Engineer: How does a small helical binder grip a site where greasy side chains and prolines lie beside backbone groups and charged residues? The target is a Mycobacteriales protein of the polyketide cyclase / dehydrase and lipid transport family.

Target sequence: MAVTGNKEVDIEAEPAAVLEVLADVEGLPSWSPVHKKIEVLDRYDDGRPHHVKMAVSILGINDEQVVEYTWSDTKVSWDLVEGSQQKSQHGEYTLTPTAKGTHVAFSLTVDPKIPVPGFLVKKGTKTVLEAATEGLRQQVVG

Starting minibinder: SQRERDERAIEDLLRRIKNLVKKGERVVEELKENPNVEKAEEALEEIKEKYKEIVEGVDELGDKAEDDEAQDKFIDLFAKNDNLYGEIQKLAQ

Modelled complex:
């Protein structure tokens, strides 16, 4: 059964500055406790990451994944290409300009390969959503 | 009492996941010594089936399984099982 989490955060930086932090995927291990290692496998012609291999850890559960990124001026999204713990994954950030900066909406949908008890889903989701929103905000403005 | 039945259910589920973790550890050790794709696939199916039963039992307990001490034990054991399952999958390739 697929699990979806959503969380929003306002960041006092222009959308382009937020997008630059998101595009620096090799920096993820320095600010996201979820991301342990990053290897960019290839890039689009404009230098944006295309396929990215990553080692992730959530509540001690480890996974090696390859995801495929899609980029625009206001959105970054990814889909799982392969992973040991998940059948599928779709994630996205949507950036909307505001008077003080950017409104960031994060969404992640995961379909696990083996069953996960509900309380663990709740805790894991909370961890990921905090890293993806407040963690991002701190990296951008910190 | 209901409290006593709940405590026994929690202990039973903890025992079952502990045993599954021990099984996973043995399977990984055996496959590293003597690689065997069929053995790995059989182990994955058995672990998946037993784990599914344990997850269903934990979900039936609901808030009772969220007692702080029990919850920490389940988190640790579930994480170990998931990591072992992933390792066996890699050894099956």
């Amino acid at each position: 059964m697929a699990v979806t989490g959503n969380k929003e955060v306002d960041i006092e930086a222009e959308p382009a500055a937020v997008l630059e932090v998101l595009a620096d995927v090799e920096g993820l291990p320095s600010w996201s406790p979820v991301h342990k290692k990053i290897e960019v496998l290839d890039r689009y012609d404009d230098g944006r990451p295309h396929h990215v291999k990553m080692a992730v850890s959530i509540l001690g559960i480890n996974d090696e994944q390859v995801v495929e990124y899609t980029w625009s001026d206001t959105k970054v999204s990814w889909d799982l290409v392969e992973g040991s713990q998940q059948k599928s994954q779709h994630g996205e950030y949507t950036l909307t300009p505001t008077a003080k900066g950017t409104h960031v909406a994060f969404s992640l949908t995961v379909d696990p390969k083996i069953p996960v008890p509900g309380f663990l889903v709740k805790k894991g989701t909370k961890t990921v959503l905090e890293a993806a929103t407040e963690g991002l905000r701190q990296q951008v403005v910190g | 009492s209901q409290r006593e039945r709940d405590e026994r259910a929690i202990e039973d589920l903890l025992r079952r996941i502990k045993n599954l973790v021990k099984k996973g550890e043995r399977v990984v050790e055996e496959l590293k010594e003597n690689p065997n794709v069929e053995k790995a696939e059989e182990a994955l199916e058995e672990i998946k089936e037993k784990y599914k039963e344990i997850v269903e039992g934990v979900d039936e307990l609901g808030d009772k399984a969220e007692d702080d001490e029990a919850q920490d034990k389940f988190i640790d054991l579930f994480a170990k099982n998931d990591n072992l399952y992933g390792e066996i999958q890699k050894l099956a390739q």

Analyst: Binder helix 2 follows the target's Ile114 to Phe119 stretch, while helix 3 also reaches its Gly60 to Glu64 segment. Every structure and binding outcome here is a computer prediction, not a measurement.

Engineer: Binder Lys48, in helix 2, rests against target Ile114. Is Lys48→Arg beneficial?

Analyst: No, it is predicted to be inconsequential. Arginine only grazes Ile114, suggesting that close packing here matters little.

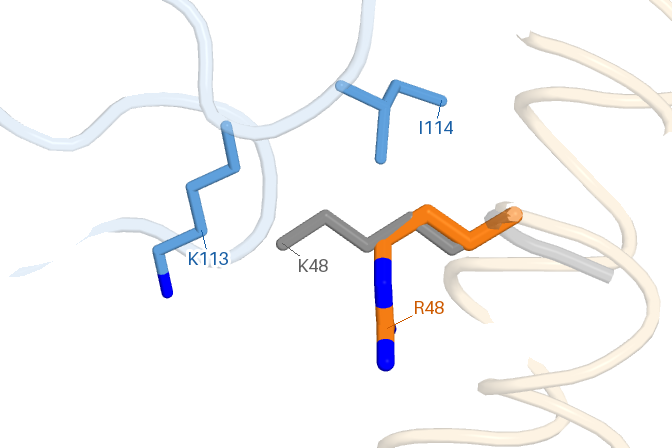
Lys48→Arg beside target Lys113 and Ile114, with the old side chain gray, the new one orange and target residues blue. Only one of the repeated predictions is pictured each time, with dashes for its possible hydrogen bonds; some don't hold up in repeat predictions, and the text doesn't count them.

Engineer: Glu66, in a binder loop, lies against target Phe119. How does Glu66→Gln alter the interaction?

Analyst: Predicted binding is essentially unaltered. Glutamine hardly reaches Phe119, and binder Tyr51 and Gln71 lose packing with target Pro115 and Lys123, respectively. The charge seems dispensable.

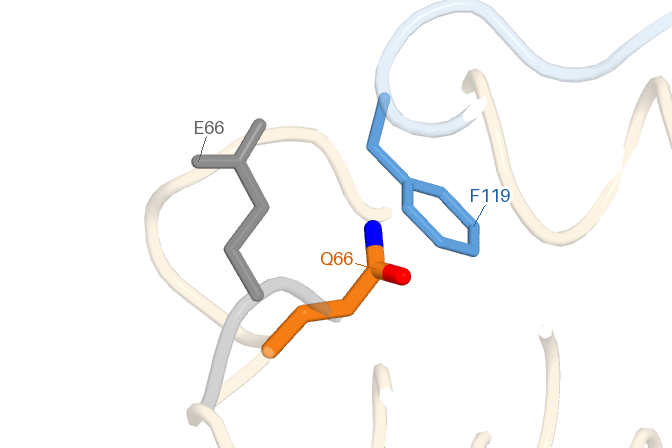
Glu66→Gln beside target Phe119.

Engineer: Val58 in helix 2 touches target Phe119, and Phe78 in helix 3 covers target Pro117, Phe119 and Leu120. Does Val58→Leu/Phe78→Gln bind less or more avidly?

Analyst: Less avidly, by prediction. Leu58 meets Pro117 instead, Gln78 keeps only Leu120, and binder Asp82 loses its backbone hydrogen bond to target Gln85. A polar amide may suit this greasy patch poorly, though neither change is isolated.

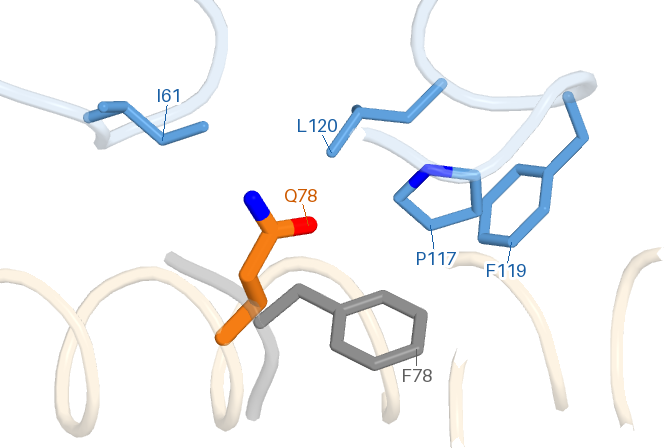
Phe78→Gln among target Ile61, Pro117, Phe119 and Leu120.

Engineer: Val55 in helix 2 sits on target Pro115 and Pro117. Gln71 in helix 3 touches target Phe119 and hydrogen-bonds to Lys123. Does Val55→Lys/Gln71→Lys help?

Analyst: No, it is predicted to be highly detrimental. No reliable bound arrangement emerges. Either lysine could be responsible, one bringing charge onto the prolines, the other approaching a like charge.

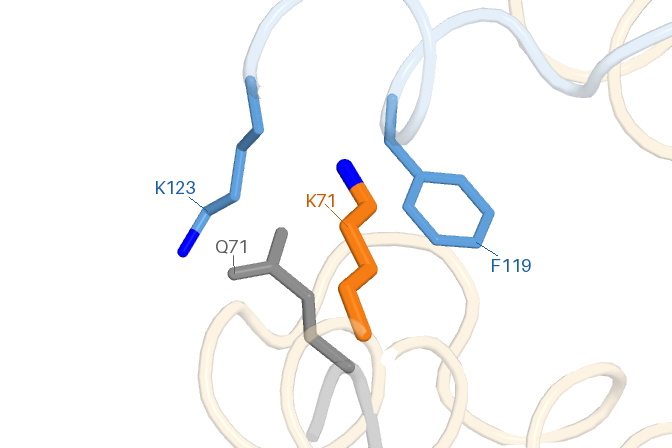
Gln71→Lys near target Phe119 and Lys123.

Engineer: What does Gln71→Lys do alone, beside those same partners?

Analyst: It greatly diminishes the modelled interaction, again leaving the binder's placement uncertain. This change is enough to do the damage, plausibly through repulsion from target Lys123.

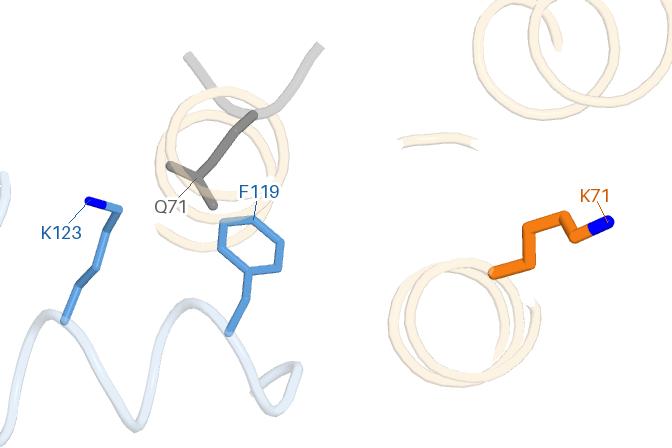
Gln71→Lys laid onto the earlier design's pose, near target Phe119 and Lys123.

Engineer: Asn19 in helix 1 has no lasting target contact, and Gly86 in helix 3 brushes target Gln85. Is Asn19→Lys/Gly86→Ala a weaker or stronger binder?

Analyst: Far weaker in the prediction, with no dependable docking geometry. The added methyl might crowd the interface, or the new charge might interfere, but the contacts cannot settle it.

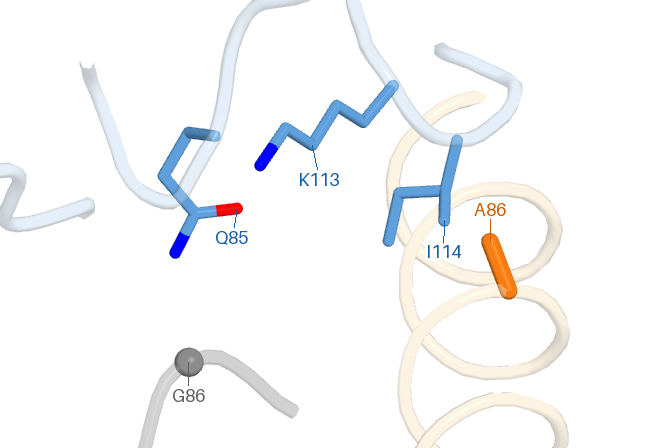
Gly86→Ala laid onto the earlier design's pose, near target Gln85, Lys113 and Ile114.

Engineer: Asp82 in helix 3 touches target Ile61 and makes a backbone hydrogen bond to target Gln85. Can Asp82→Ser be regarded as beneficial?

Analyst: Yes, the predicted benefit is large, and this mutant replaces the start as the best design so far. Serine keeps both contacts. Binder Gln89 gains a hydrogen bond to target Lys113, while binder Phe78 leaves target Phe119. A small neutral side chain is probably easier than a carboxylate to bury beside isoleucine.

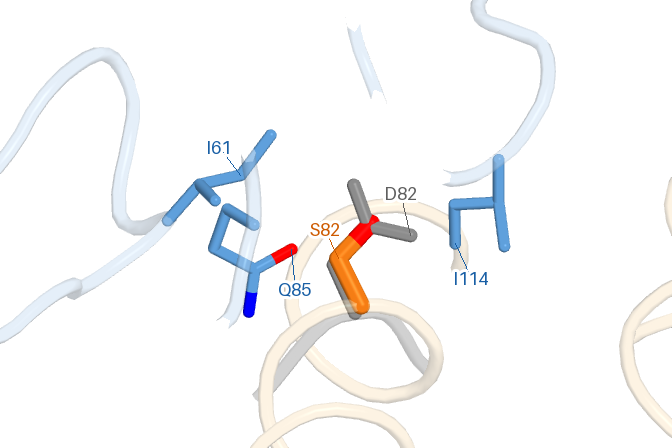
Asp82→Ser among target Ile61, Gln85 and Ile114.

Engineer: With Ser82 kept, Tyr51 in helix 2 touches target Ile114 and Pro115, and binder Phe78 touches target Pro117 and Leu120. How does Tyr51→Asn/Phe78→Val affect the interaction?

Analyst: The computed interaction is enhanced, so both changes join Ser82 in the best design so far. Asn51 still touches Ile114 and hydrogen-bonds to the Pro115 backbone. Val78 retains both partners, and binder Tyr85 gains packing with target Lys113. Satisfying a backbone carbonyl while keeping compact hydrophobic cover may explain the gain, but the credit cannot be divided.

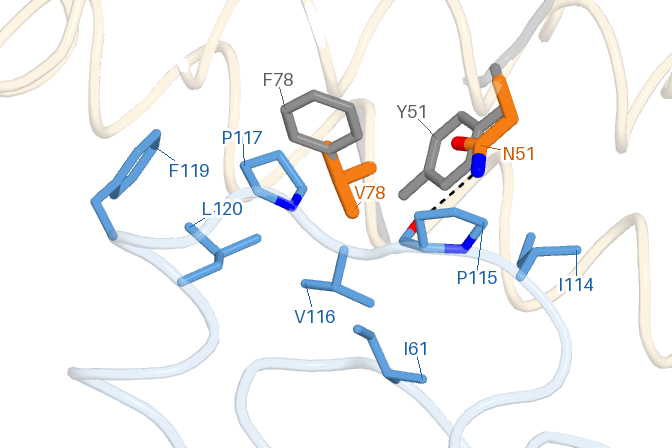
Tyr51→Asn/Phe78→Val with target Ile61, Ile114 to Pro117, Phe119 and Leu120.

Engineer: Binder Lys48 still leans on target Ile114. Does Lys48→Ile bind less or more avidly than the best design so far?

Analyst: About equally, as modelled, so lysine stays. Isoleucine, like arginine, scarcely reaches Ile114, which fits a peripheral position.

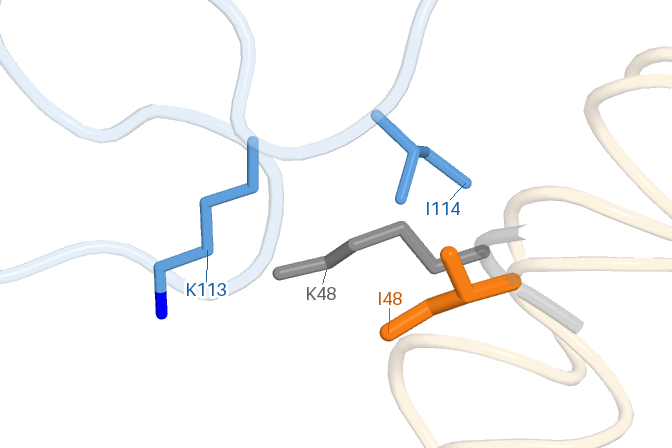
Lys48→Ile beside target Lys113 and Ile114.

Engineer: Ala65, in the binder loop, just grazes target Phe119. Is Ala65→Met an advantage?

Analyst: No, it makes little predicted difference. Methionine settles against Phe119, but binder Glu66 loses that contact and binder Gln71 loses target Lys123. The gain and losses may offset each other.

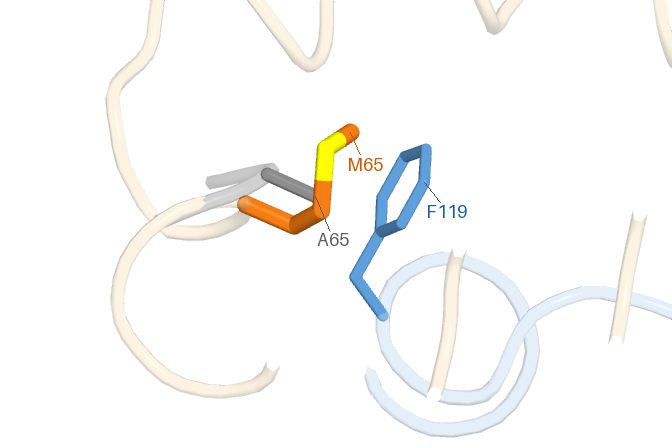
Ala65→Met beside target Phe119.

Engineer: Binder Val55 now nestles against target Pro115, Val116 and Pro117. What is the effect of Val55→Leu?

Analyst: The predicted interaction is diminished. Leucine keeps those partners, and binder Val78 even gains Val116, so lost contacts do not explain it. Compact valine may simply fit this loop better.

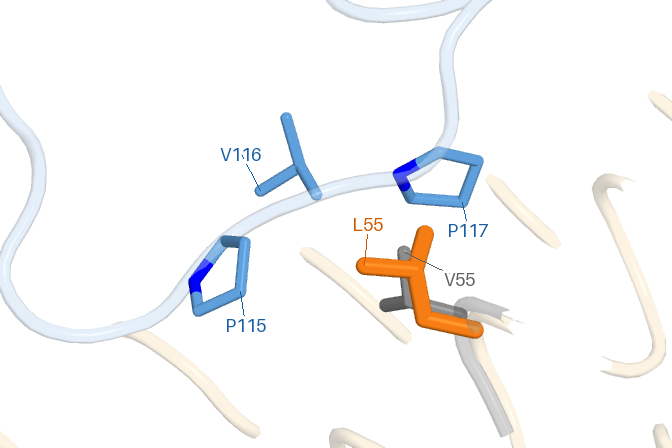
Val55→Leu against target Pro115, Val116 and Pro117.

Engineer: In helix 3, Phe74 meets target Phe119 and Ala79 meets target Gly60. Does Phe74→Ile/Ala79→Met aid engagement?

Analyst: No, it is strongly detrimental in the prediction. Ile74 retains Phe119, Met79 spreads over target Leu59, Gly60 and Ile61, and binder Gln71 loses target Lys123. Methionine may be too bulky where the helix approaches glycine, although the isoleucine could also contribute.

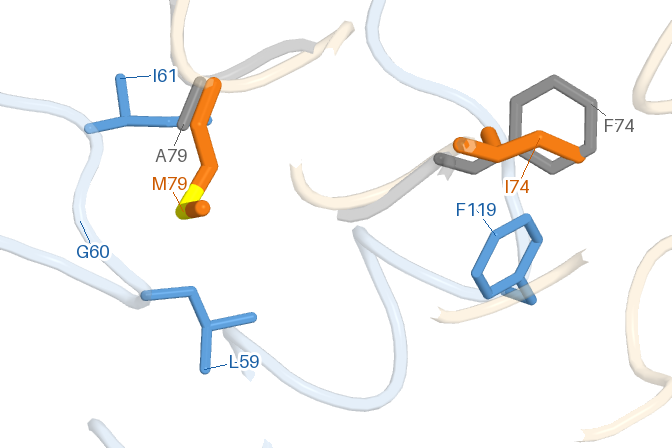
Phe74→Ile/Ala79→Met with target Leu59, Gly60, Ile61 and Phe119.

Engineer: Binder Asn51 touches target Ile114 and bonds to the Pro115 backbone, while its helix neighbor Lys52 rests on that proline. Does Asn51→Met/Lys52→Tyr bind less or more tightly?

Analyst: About as tightly, by computation, and it is not kept. Both new residues lie against Pro115, but the hydrogen bond and Ile114 contact at position 51 disappear. Nonpolar packing may compensate.

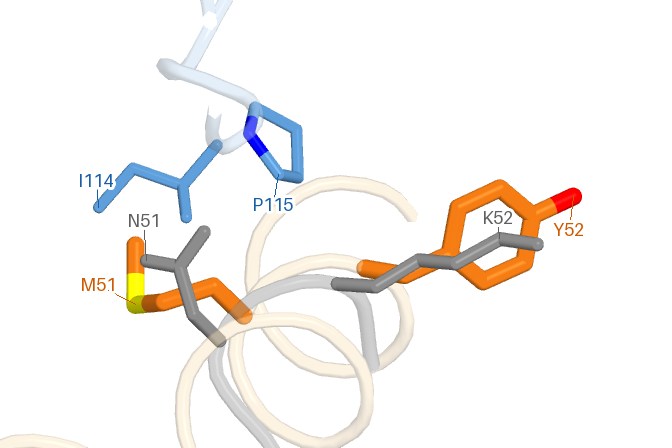
Asn51→Met/Lys52→Tyr beside target Ile114 and Pro115.

Engineer: Binder Gln71 lies against target Phe119 and Lys123. How does Gln71→Trp alter binding?

Analyst: Predicted binding is diminished. Tryptophan keeps only Phe119, which binder Glu66 no longer touches. Together with the lysine result, this suggests that the position prefers a neutral side chain of modest size.

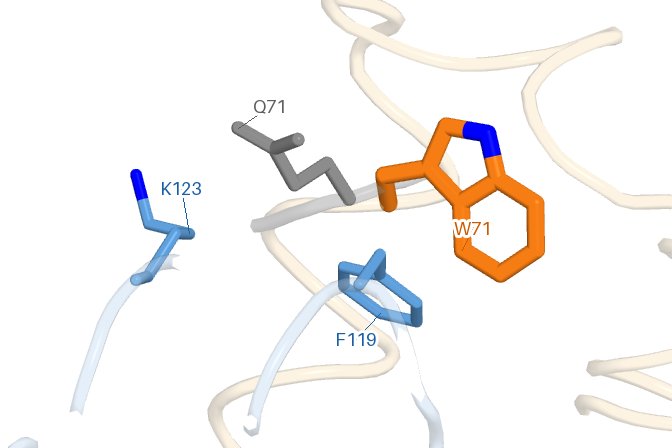
Gln71→Trp near target Phe119 and Lys123.

Engineer: Binder Gly86 now lightly contacts target Ser84 and Gln85. Is Gly86→Ala beneficial by itself?

Analyst: No, it is computed to be inconsequential, so glycine stays. Alanine meets Ser84, binder Ala79 reaches target Ile61, and binder Asn83 hydrogen-bonds to target Gln85. This casts suspicion on Asn19→Lys in the earlier pair, though the surrounding design has since changed.

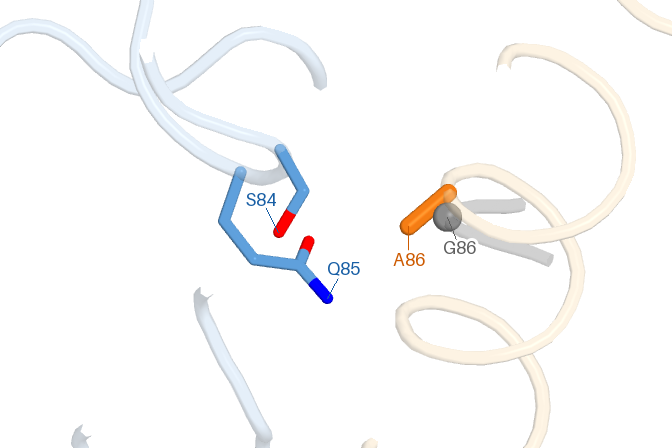
Gly86→Ala beside target Ser84 and Gln85.

Engineer: In helix 3, Asn83 hydrogen-bonds to the backbone of target Gly60 and Asn62, and Lys90 forms a salt bridge with target Glu64. Does Asn83→Lys/Lys90→His bind less or more avidly?

Analyst: Much less avidly, according to the prediction. Neither replacement holds a stable contact, and binder Ala79 and Ser82 lose target Gly60 and Ile61, respectively. Lysine cannot both donate and accept hydrogen bonds as an amide does, and histidine is short and mostly uncharged, so either could loosen this polar anchor.

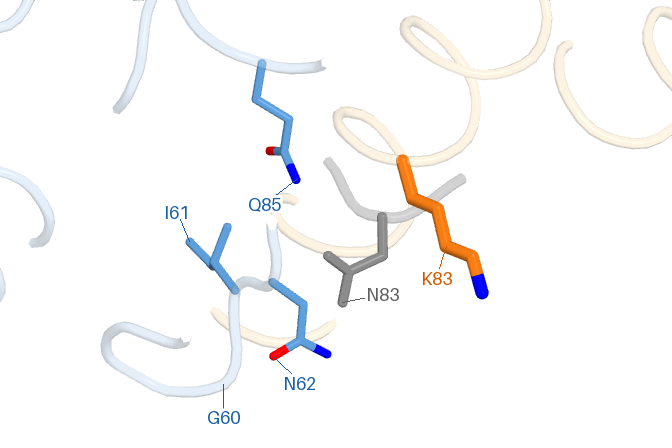
Asn83→Lys near target Gly60, Ile61, Asn62 and Gln85.

Engineer: Binder Phe74 touches target Phe119, and its helix neighbor Ile75 spans target Phe119, Leu120 and Lys123. What does Phe74→Met/Ile75→Leu do to the interaction?

Analyst: It weakens the modelled interaction. Met74 keeps Phe119, while Leu75 touches target Leu59 and Leu120. Binder Glu66 and Gln71 lose Phe119 and Lys123, respectively. Both replacements are hydrophobic, so shape may be the issue.

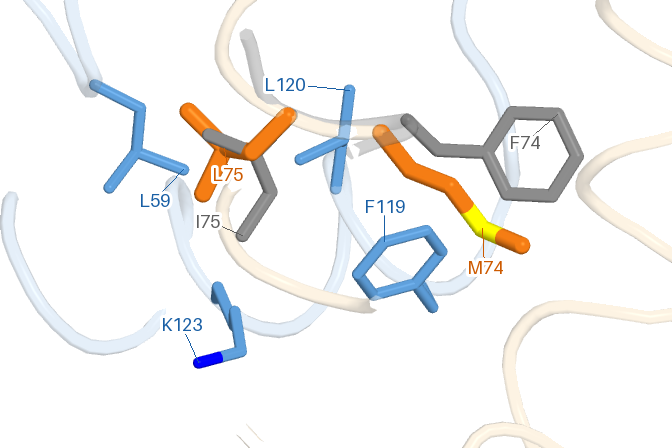
Phe74→Met/Ile75→Leu among target Leu59, Phe119, Leu120 and Lys123.

Engineer: Starting from those same residues and contacts, is Phe74→Leu/Ile75→Ser helpful?

Analyst: No, predicted binding hardly moves, and the mutant is set aside. Leu74 touches target Phe119, Ser75 only target Leu120, and binder Glu66 and Gln71 lose the same contacts as before. Those losses therefore do not explain the previous decline, and neither original side chain appears indispensable.

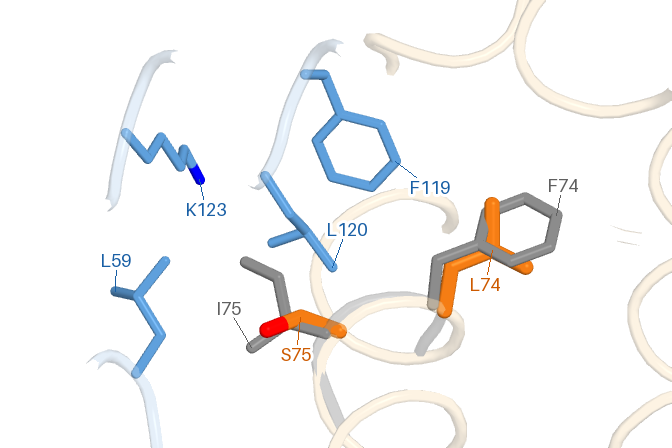
Phe74→Leu/Ile75→Ser among target Leu59, Phe119, Leu120 and Lys123.

Engineer: With binder Phe74 on target Phe119 and binder Lys90 paired with target Glu64, is Phe74→Tyr/Lys90→Arg weaker or stronger?

Analyst: Weaker, as predicted. Tyr74 touches target Pro117 as well as Phe119, but Arg90 finds no consistent partner despite keeping the charge. The missing salt bridge is a plausible cause, though the added hydroxyl may also carry a cost.

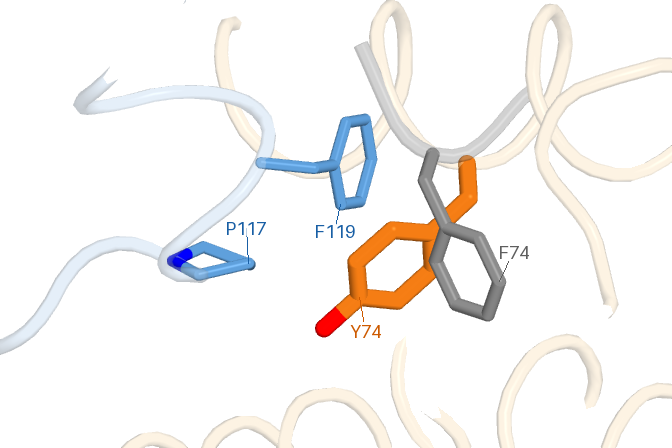
Phe74→Tyr beside target Pro117 and Phe119.

Engineer: Which design comes out best overall?

Analyst: The one carrying Tyr51→Asn/Phe78→Val/Asp82→Ser. It is predicted to bind far better than the start, with a confidently modelled interface.

Final sequence: SQRERDERAIEDLLRRIKNLVKKGERVVEELKENPNVEKAEEALEEIKEKNKEIVEGVDELGDKAEDDEAQDKFIDLVAKNSNLYGEIQKLAQ

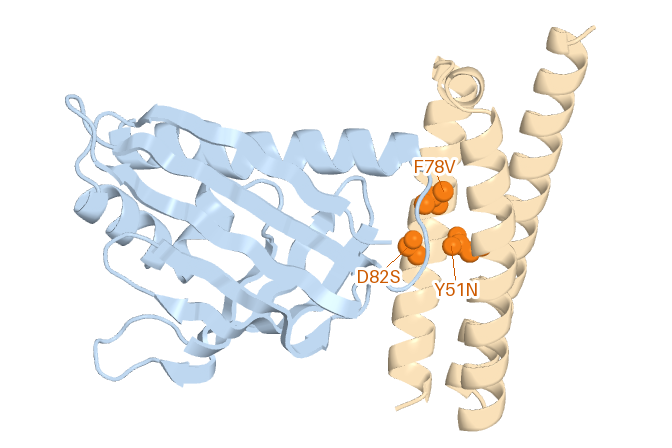
The whole final complex, with the target pale blue, the binder pale orange and the side chains of Tyr51→Asn/Phe78→Val/Asp82→Ser as orange spheres.

Engineer: What does this target want from a binder?

Analyst: The predictions favor compact hydrophobic packing flanked by polar anchors. The clearest lesson is a small neutral residue at binder position 82, beside target Ile61. Binder Val55, Val58 and Val78 cover the target's Pro115 to Leu120 stretch, with a hydrophobic residue at 74 and glutamine at 71 against target Phe119.

Around that core, the favored design bonds to the target's backbone: binder Asn51 to Pro115, binder Asp59 to Gly118, and binder Asn83 to Gly60 and Asn62. Binder Lys90 pairs with target Glu64. Binder positions 48, 65 and 66 tolerate the replacements tried, and packing at 51 and 52 can apparently stand in for the hydrogen bond there.

The predictions disfavor lysine or tryptophan at 71 and leucine at 55. Less certainly, because the changes come in pairs, they discourage a polar residue at 78, bulk at 79, and replacing Asn83 or Lys90. Extra contact alone does not reliably improve predicted binding at this site, where size and polarity seem to matter more.